Researcher: The starting design is an 88-residue minibinder against a lipid/polyisoprenoid-binding YceI-like domain-containing protein from Amycolatopsis.

The target sequence, possibly one domain of the protein, is: MSPHTAPALRAGTWTVRSGRTTAAFEVRNVGVNRVRGTIPVRTGGVEVRDGAVTAVHAELDLGALDTRNERRDADLRKPNLLDSAARPAMTFTATGVRRQDDGWAVTGELALRGTSCPLTLTVVPDGATRVRATGTLDRAPLGLRVPRAVIGRYVRIVVEAELEPPS

The binder sequence is: MFESNREFFRAFERGELTEEEFAAFFRRLARDEEFRELAERIRALDFRDFEDFLRFPELVRELRRILRKFGMSGEEMAYEAYAYIRYQ

In silico complex, binder last:
């Protein structure tokens, strides 16, 4: 992936390199602190056809969510909160991809616990095989009974992904 | 921005509070001496979770009484206040 003056994207499947990809989030809690954390990306990919991105998919391991607070992480895994010990899969599936100036707007669904909510990511190149995706999740449609004093309603997302180009 | 505790509580119930409005309320609550004293007692007992806390009716009644001073009621606000205490 190059600056907007570069050649067209190589067609094929670009596969996420999980060990070189970070899915991070930031949210406020009511103590005026920012809660930062990560969720491991297990798999993911981008399909490119005719110079266009036609599919985006990722699966993350919500069971390994790390908010940098052991008590909070343990509480969040419980059935009344994220239920992520029993239901660790969190997925993103694009429903639309729109080219922008030097990147893409990727609209899709974030799914966990048998529910989903919309999420739009702004994706820009960050090197030949790297992208940076950012967005803000409104978690209210998920209906999670997580107190706002623990995790605020709006979750800032930053994904820094390394992609293996098609062969 | 809110003219009364009642307006604030209605906005809370409807999910209409901004992040800053929500945080500002808890800054006000944290300045209340009775709340600070209760929070220290709750932290010292190190409850497992909110359901464990609910099994201690004297503490629950005291928390609800303090919240009522701010025009707040209901289990959801108590849950938020407990979570504030637990993670601050």
């Amino acid at each position: 992936m190059s600056p907007h003056t570069a050649p067209a994207l190589r067609a094929g499947t670009w596969t996420v390199r999980s060990g070189r990809t970070t899915a991070a989030f930031e949210v406020r809690n009511v103590g005026v602190n920012r809660v930062r954390g990560t969720i491991p990306v297990r798999t993911g990919g981008v399909e490119v056809r005719d110079g266009a991105v036609t599919a985006v998919h990722a699966e993350l391991d919500l069971g390994a969510l790390d908010t940098r607070n052991e008590r909070r992480d343990a509480d969040l895994r419980k059935p009344n909160l994220l239920d992520s010990a029993a239901r660790p899969a969190m997925t993103f599936t694009a429903t639309g991809v729109r080219r922008q100036d030097d990147g893409w707007a990727v609209t899709g669904e974030l799914a966990l616990r048998g529910t989903s909510c919309p999420l739009t990511l702004t994706v820009v190149p960050d090197g030949a095989t790297r992208v940076r995706a950012t967005g803000t999740l409104d978690r209210a449609p998920l209906g999670l009974r997580v107190p706002r004093a623990v995790i605020g309603r709006y979750v800032r997302i930053v994904v820094e992904a390394e992609l293996e180009p098609p062969s | 921005m809110f003219e009364s505790n009642r307006e604030f509580f209605r906005a809370f119930e409807r999910g209409e509070l901004t992040e800053e409005e929500f945080a500002a309320f808890f800054r006000r609550l944290a300045r209340d001496e009775e709340f600070r004293e209760l929070a220290e007692r709750i932290r010292a007992l190190d409850f497992r979770d909110f359901e464990d806390f609910l099994r201690f009716p004297e503490l629950v009644r005291e928390l609800r009484r303090i919240l009522r001073k701010f025009g707040m009621s209901g289990e959801e606000m108590a849950y938020e206040a407990y979570a504030y205490i637990r993670y601050q």

How does it sit?

Modeller: The structures and outcomes here are computed predictions, plausible but unconfirmed by measurement. The binder meets an arginine-rich site made largely of loops. In its helix 2, Glu19 forms a salt bridge with target Arg148, and Phe26 rests against target Val30. In its helix 6, Tyr79, Glu80 and Ala83 gather around target Pro147, while Arg86 and Tyr87 reach target Asp75. Between these helices, binder loop residues Asp46 and Asp49 pair with target Arg71 and Lys78, respectively.

Researcher: What happens in the first round, with p.Glu80Ile and p.Tyr84Met?

Modeller: The pair is predicted to be strongly deleterious, and the binder cannot be placed reliably. Binder Glu80 hydrogen-bonds to the backbone of target Arg148 and Ala149, which an isoleucine side chain cannot do. That may explain it, although replacing Tyr84, against target Val30, could also contribute.

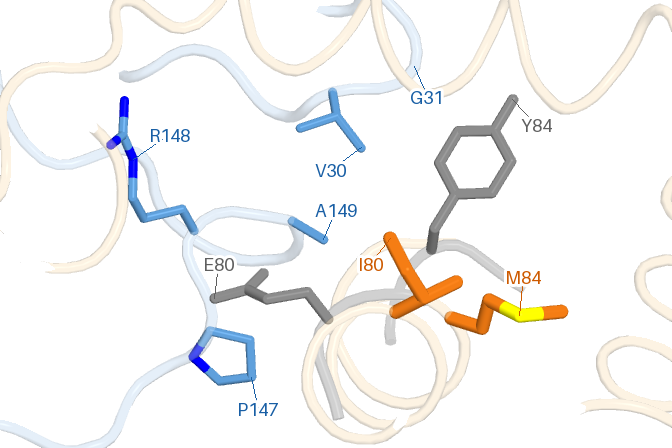
Binder p.Glu80Ile and p.Tyr84Met are overlaid on the earlier pose near target Val30, Arg148 and Ala149, with old side chains gray, new ones orange and target residues blue. Each close-up shows one of several predicted models, with close polar atoms joined by dashes; the text goes by what most predictions agree on, which may be fewer bonds.

Researcher: What about p.Phe22Leu, p.Asp46Gly and p.Tyr79Pro?

Modeller: These too are predicted to be severely deleterious, with no dependable pose. Proline at binder position 79 probably distorts helix 6 beside target Pro147. Glycine also removes the charge facing target Arg71, and leucine replaces a ring lying against target Arg148, so the blame cannot be assigned.

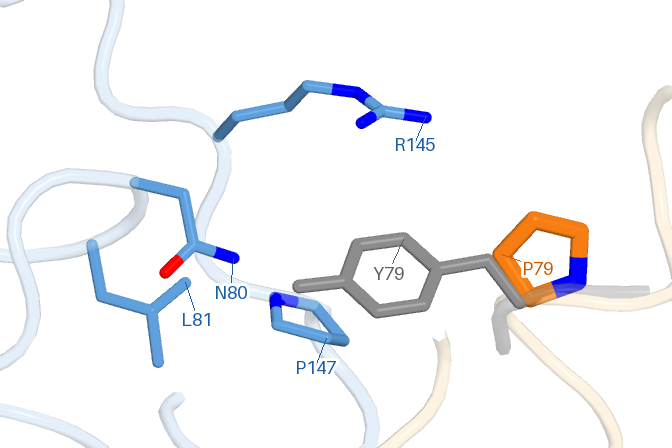
Binder p.Tyr79Pro is overlaid on the earlier pose beside target Arg145 and Pro147.

Researcher: And p.Tyr79Gln alone?

Modeller: That is predicted to be neutral, so the starting design remains the baseline. Glutamine touches target Pro147 as tyrosine does, suggesting the ring is dispensable. Binder Arg48 gains a backbone hydrogen bond to target Lys78, without net benefit.

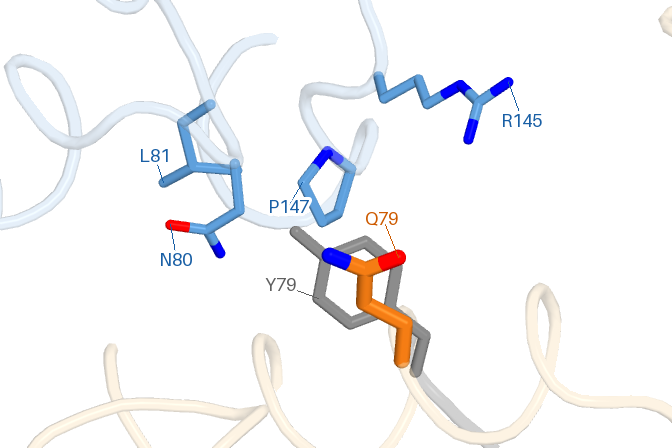
Binder p.Tyr79Gln is shown with target Asn80, Leu81, Arg145 and Pro147.

Researcher: How does p.Thr18Asp fare?

Modeller: It is also predicted to be neutral and is not kept. This binder loop residue goes from grazing target Arg148 to making a backbone hydrogen bond with it, and the pose shifts. The new charge forms no salt bridge.

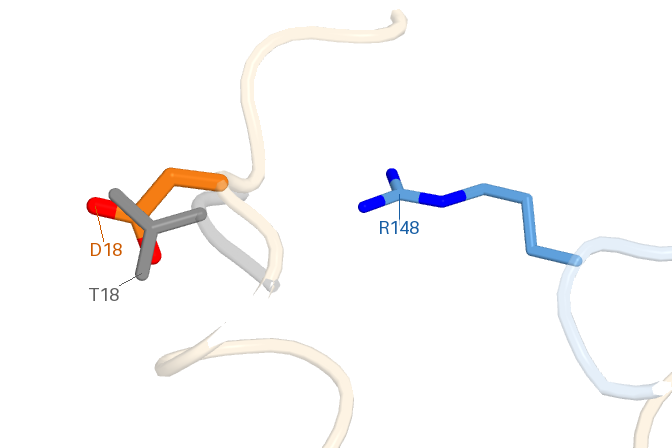
Binder p.Thr18Asp is shown beside target Arg148.

Researcher: What does p.Glu19Asp do?

Modeller: This mutation is predicted to be beneficial and enters the baseline. Binder Asp19 keeps the salt bridge to target Arg148 and the hydrogen bond to the Arg153 backbone. It adds a bond to the backbone of target Tyr154 and nestles against Arg28, Gly152 and Arg153. The shorter acid probably lets helix 2 fit more closely, though binder Arg27 now lies near the like-charged target Arg28.

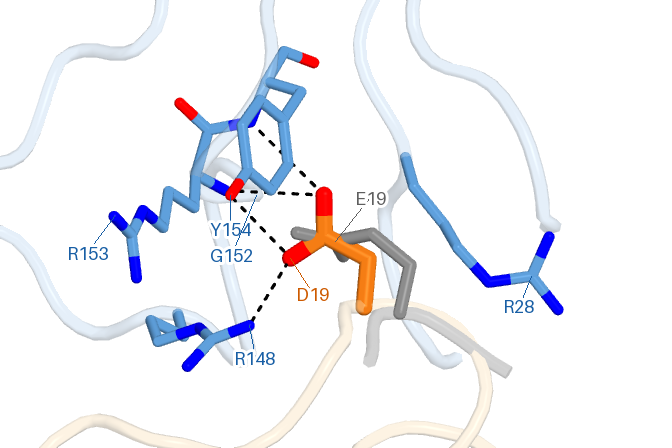
Binder p.Glu19Asp is shown among target Arg28, Arg148, Gly152, Arg153 and Tyr154.

Researcher: The next round combines p.Asn5Ala, p.Arg10Asp, p.Ala83Val and p.Arg86Tyr. What follows?

Modeller: The set is predicted to be highly deleterious, leaving the binder's placement uncertain. Tyrosine cannot reproduce binder Arg86's salt bridge with target Asp75, and branched valine may crowd target Pro147 where alanine fits. Binder Asn5 and Arg10, in helix 1, have no persistent target contacts, but changing them could affect the fold.

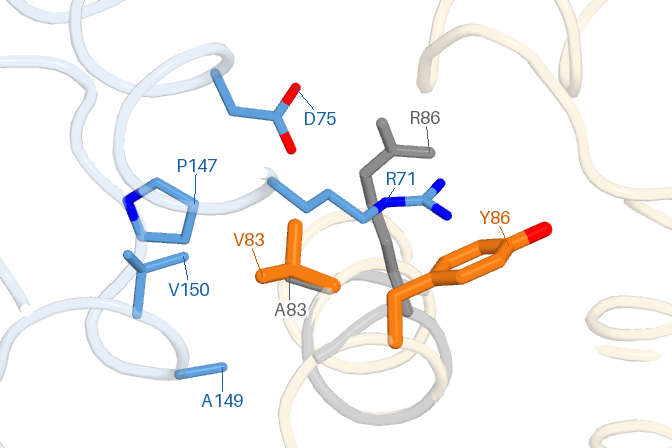
Binder p.Ala83Val and p.Arg86Tyr are shown with target Arg71, Asp75 and Pro147.

Researcher: What about p.Leu17Val, p.Phe22Leu, p.Arg48Glu and p.Gln88Asn?

Modeller: Together they are predicted to be beneficial, and all four carry forward. Binder Arg48 only brushes target Lys78, whereas the oppositely charged Glu48 forms a salt bridge with it. At the binder's tip, Asn88 turns glancing contacts into a hydrogen bond with target Asn29 and packing against Gly31. Binder Val17 keeps its backbone bond to target Arg148, and Leu22 still touches target Val30 and Arg148, though no longer Ala149. The new polar contacts are plausible causes, but neither is isolated.

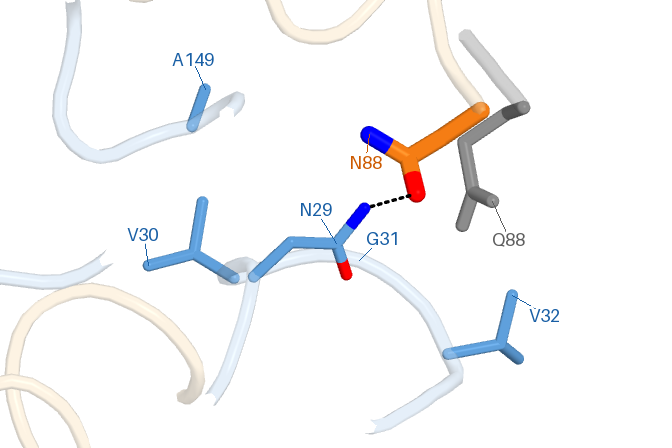
Binder p.Gln88Asn is shown beside target Asn29, Val30, Gly31 and Val32.

Researcher: And p.Asp19Glu, p.Glu48Arg, p.Tyr79Arg and p.Asn88Gln?

Modeller: A strongly deleterious effect is predicted, and no trustworthy pose emerges. Three mutations are reversions, giving up the short acid beside target Arg153, the partner for target Lys78 and the asparagine bonded to target Asn29. The fourth replaces binder Tyr79, here touching target Arg145 and bonding to its backbone, with a positive charge that Arg145 may repel.

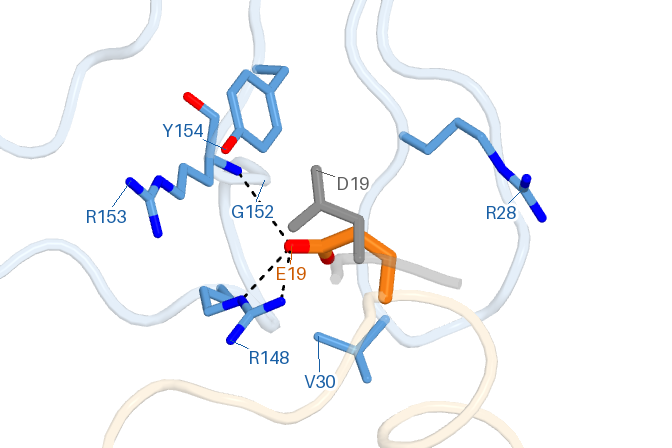
Binder p.Asp19Glu is shown with target Arg148, Gly152, Arg153 and Tyr154.

Researcher: What comes of p.Leu45Val?

Modeller: The prediction is neutral, and the baseline stands. Neither side chain at this position in binder helix 3 makes lasting contact with the target.

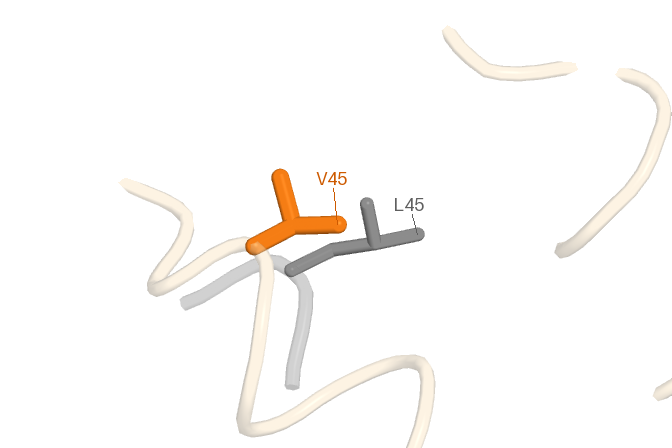
Binder p.Leu45Val is shown with no target residue close enough to draw.

Researcher: How about p.Ala23Met with p.Glu80Asp?

Modeller: This round is predicted to be severely deleterious, with the binder's position unresolved. Aspartate keeps binder Glu80's charge but may be too short to reach the backbone of target Arg148 and Ala149. Alternatively, methionine may fit poorly where binder Ala23 meets target Val30.

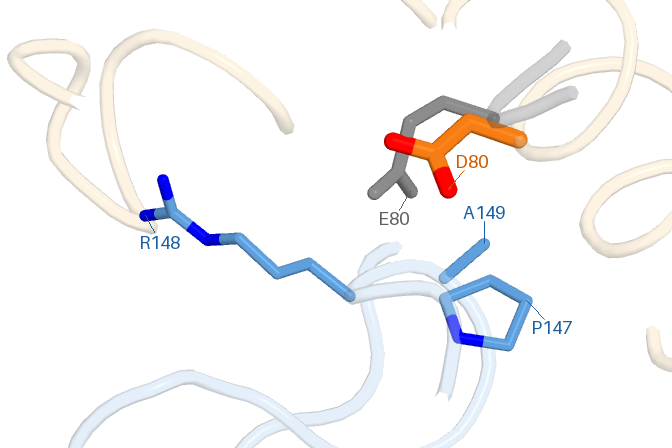
Binder p.Glu80Asp is shown with target Pro147, Arg148 and Ala149.

Researcher: Next come p.Phe9Gln, p.Val60Ala and p.Tyr79Gln. What is their effect?

Modeller: They are predicted to be beneficial and become part of the baseline, though the contacts do not explain why. Binder positions 9 and 60, in helices 1 and 5, make no regular target contact before or after. Gln79 keeps target Pro147 but loses Arg145. Binder Asp19 gains contact with target Val30 while losing its bond to Tyr154, and binder Glu20 loses a salt bridge to target Arg28.

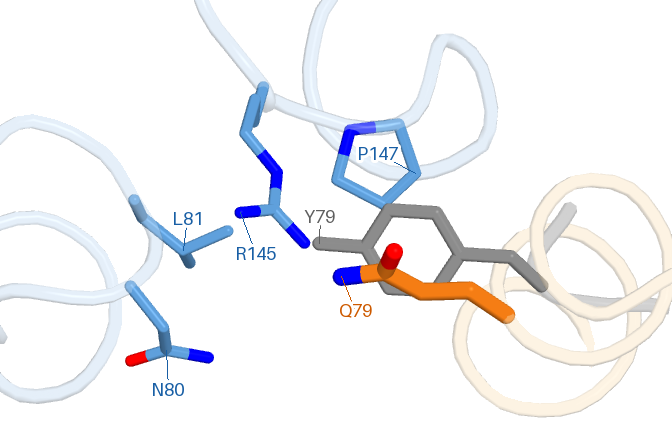
Binder p.Tyr79Gln is shown near target Arg145 and Pro147.

Researcher: What do p.Ala23Glu and p.Phe56Asn do?

Modeller: The combination is predicted to be beneficial, so both are kept. Binder Glu23 preserves alanine's contact with target Val30 and adds a salt bridge to target Arg28, giving that arginine an acidic partner on helix 2 again. This is the likelier cause, since binder loop position 56 has no stable target contact either way, but an indirect contribution remains possible.

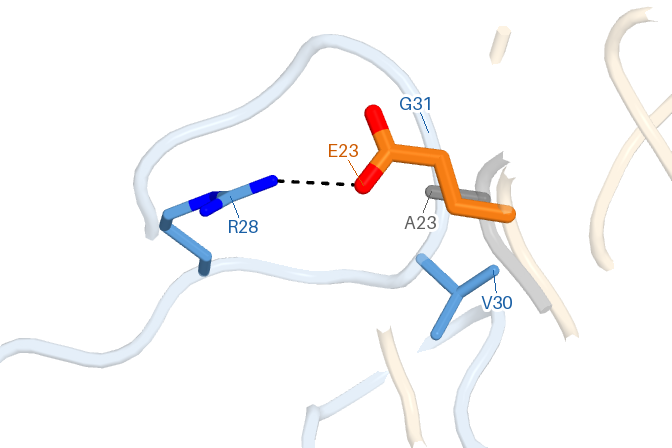
Binder p.Ala23Glu is shown with target Arg28, Val30 and Gly31.

Researcher: And p.Glu23Gly, p.Glu48Phe, p.Arg86Val and p.Asn88Asp?

Modeller: Those are predicted to be strongly deleterious. The first three remove salt bridges to target Arg28, Lys78 and Asp75, respectively, and binder Asp49 also loses its bridge to Lys78. Binder Asp88 trades contacts with target Gly31 and Val32 for a hydrogen bond to Asn33. Binder Phe48 and Val86 still lean on the target, which suggests that nonpolar contact cannot replace the charge pairs.

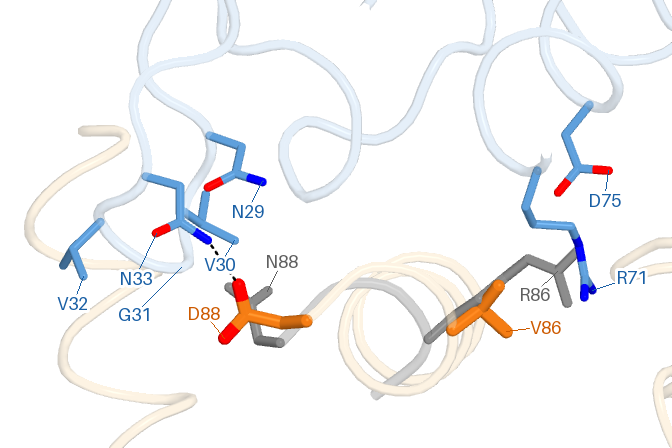
Binder p.Asn88Asp and p.Arg86Val are shown with target Gly31, Val32, Asn33, Arg71 and Asp75.

Researcher: What happens with p.Phe12Glu, p.Leu22Gln, p.Glu80Trp and p.Asn88Met?

Modeller: The predicted effect is highly deleterious, and the pose moves. Bulky Trp80 lies against target Arg145, Val146 and Pro147 without glutamate's bonds to the backbone. Binder Gln22 leaves target Val30 and Arg148 for Pro147, Met88 moves from target Gly31 and Val32 to neighbors including Asn33, and position 12 loses its faint touch on target Arg148. That arginine now pairs with binder Glu20 and Glu23, losing its bonds to Val17 and Asp19, apparently a poor exchange.

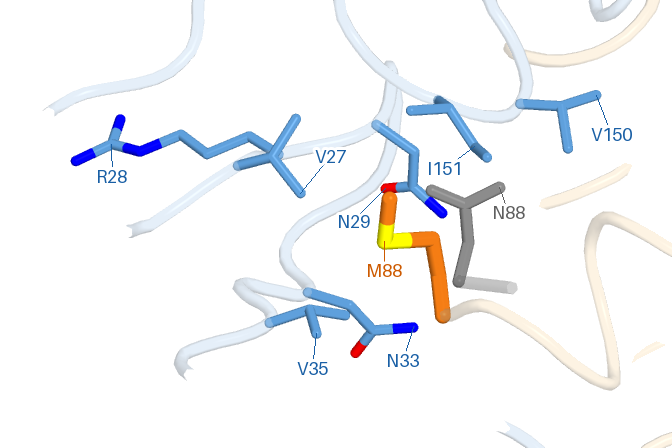
Binder p.Asn88Met is shown near target Arg28, Asn29, Asn33 and Val35, with the old binder overlaid on the new pose.

Researcher: What about p.Gln79Leu, p.Glu80Leu, p.Tyr84His and p.Arg86Tyr?

Modeller: These helix 6 mutations are predicted to be severely deleterious, and no convincing complex results. They remove the binder side chains that bond to the backbone of target Arg148 and Ala149 and pair with target Asp75. Those losses seem the likeliest cause, though the changes facing target Pro147 and Gly31 may matter too.

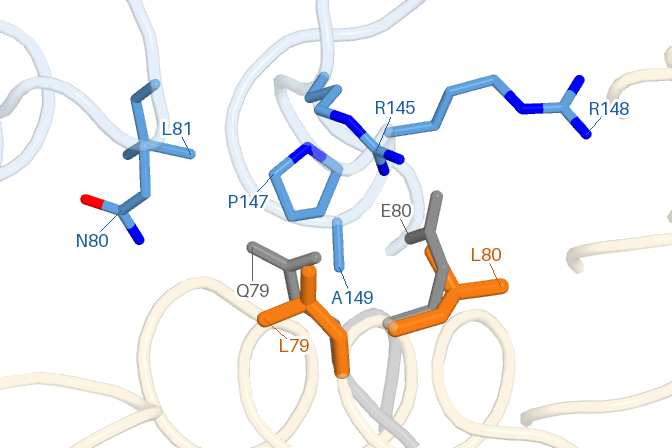
Binder p.Glu80Leu and p.Gln79Leu are overlaid on the earlier pose beside target Pro147, Arg148 and Ala149.

Researcher: Which design is best overall?

Modeller: The baseline from round twelve, which is predicted to be far better than the start. It carries p.Phe9Gln, p.Leu17Val, p.Glu19Asp, p.Phe22Leu, p.Ala23Glu, p.Arg48Glu, p.Phe56Asn, p.Val60Ala, p.Tyr79Gln and p.Gln88Asn.

Its sequence is: MFESNREFQRAFERGEVTDEELEAFFRRLARDEEFRELAERIRALDFEDFEDFLRNPELARELRRILRKFGMSGEEMAQEAYAYIRYN

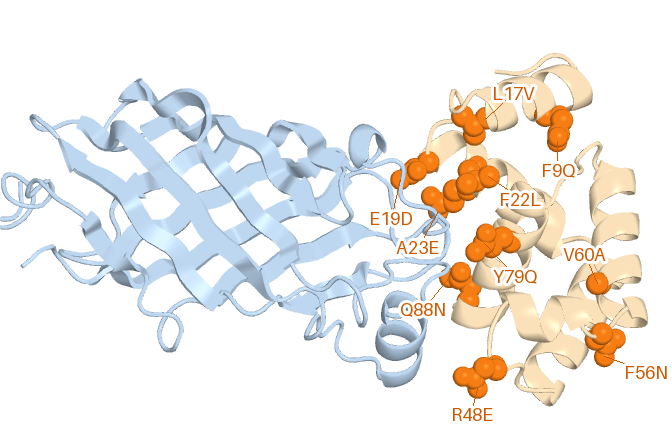
The whole final complex shows the target in pale blue, the binder in pale orange and side chains that differ from the start as orange spheres.

Researcher: So what does this target want from a binder?

Modeller: The predictions favor well-placed acids facing its basic residues: binder Asp19 for target Arg148, Glu23 for Arg28, Asp46 for Arg71, and Glu48 and Asp49 for Lys78. Length matters too. Aspartate beats glutamate at binder position 19, the only gain traced to a single mutation, while position 80 appears to need glutamate to reach the target backbone. Every variant replacing Glu80, or the Arg86 that pairs with target Asp75, fares far worse, though always alongside other mutations.

Around these charges, the predictions favor hydrophobic binder residues at 22 and 26 against target Val30, a small Ala83 against target Pro147, Tyr87 bonding to target Asp75, and Asn88 beside target Gly31 and Val32. Binder position 79 accepts tyrosine or glutamine. On the evidence of combined mutations, they disfavor proline or arginine there, shorter or hydrophobic replacements for Glu80, and trading salt bridges for nonpolar contact.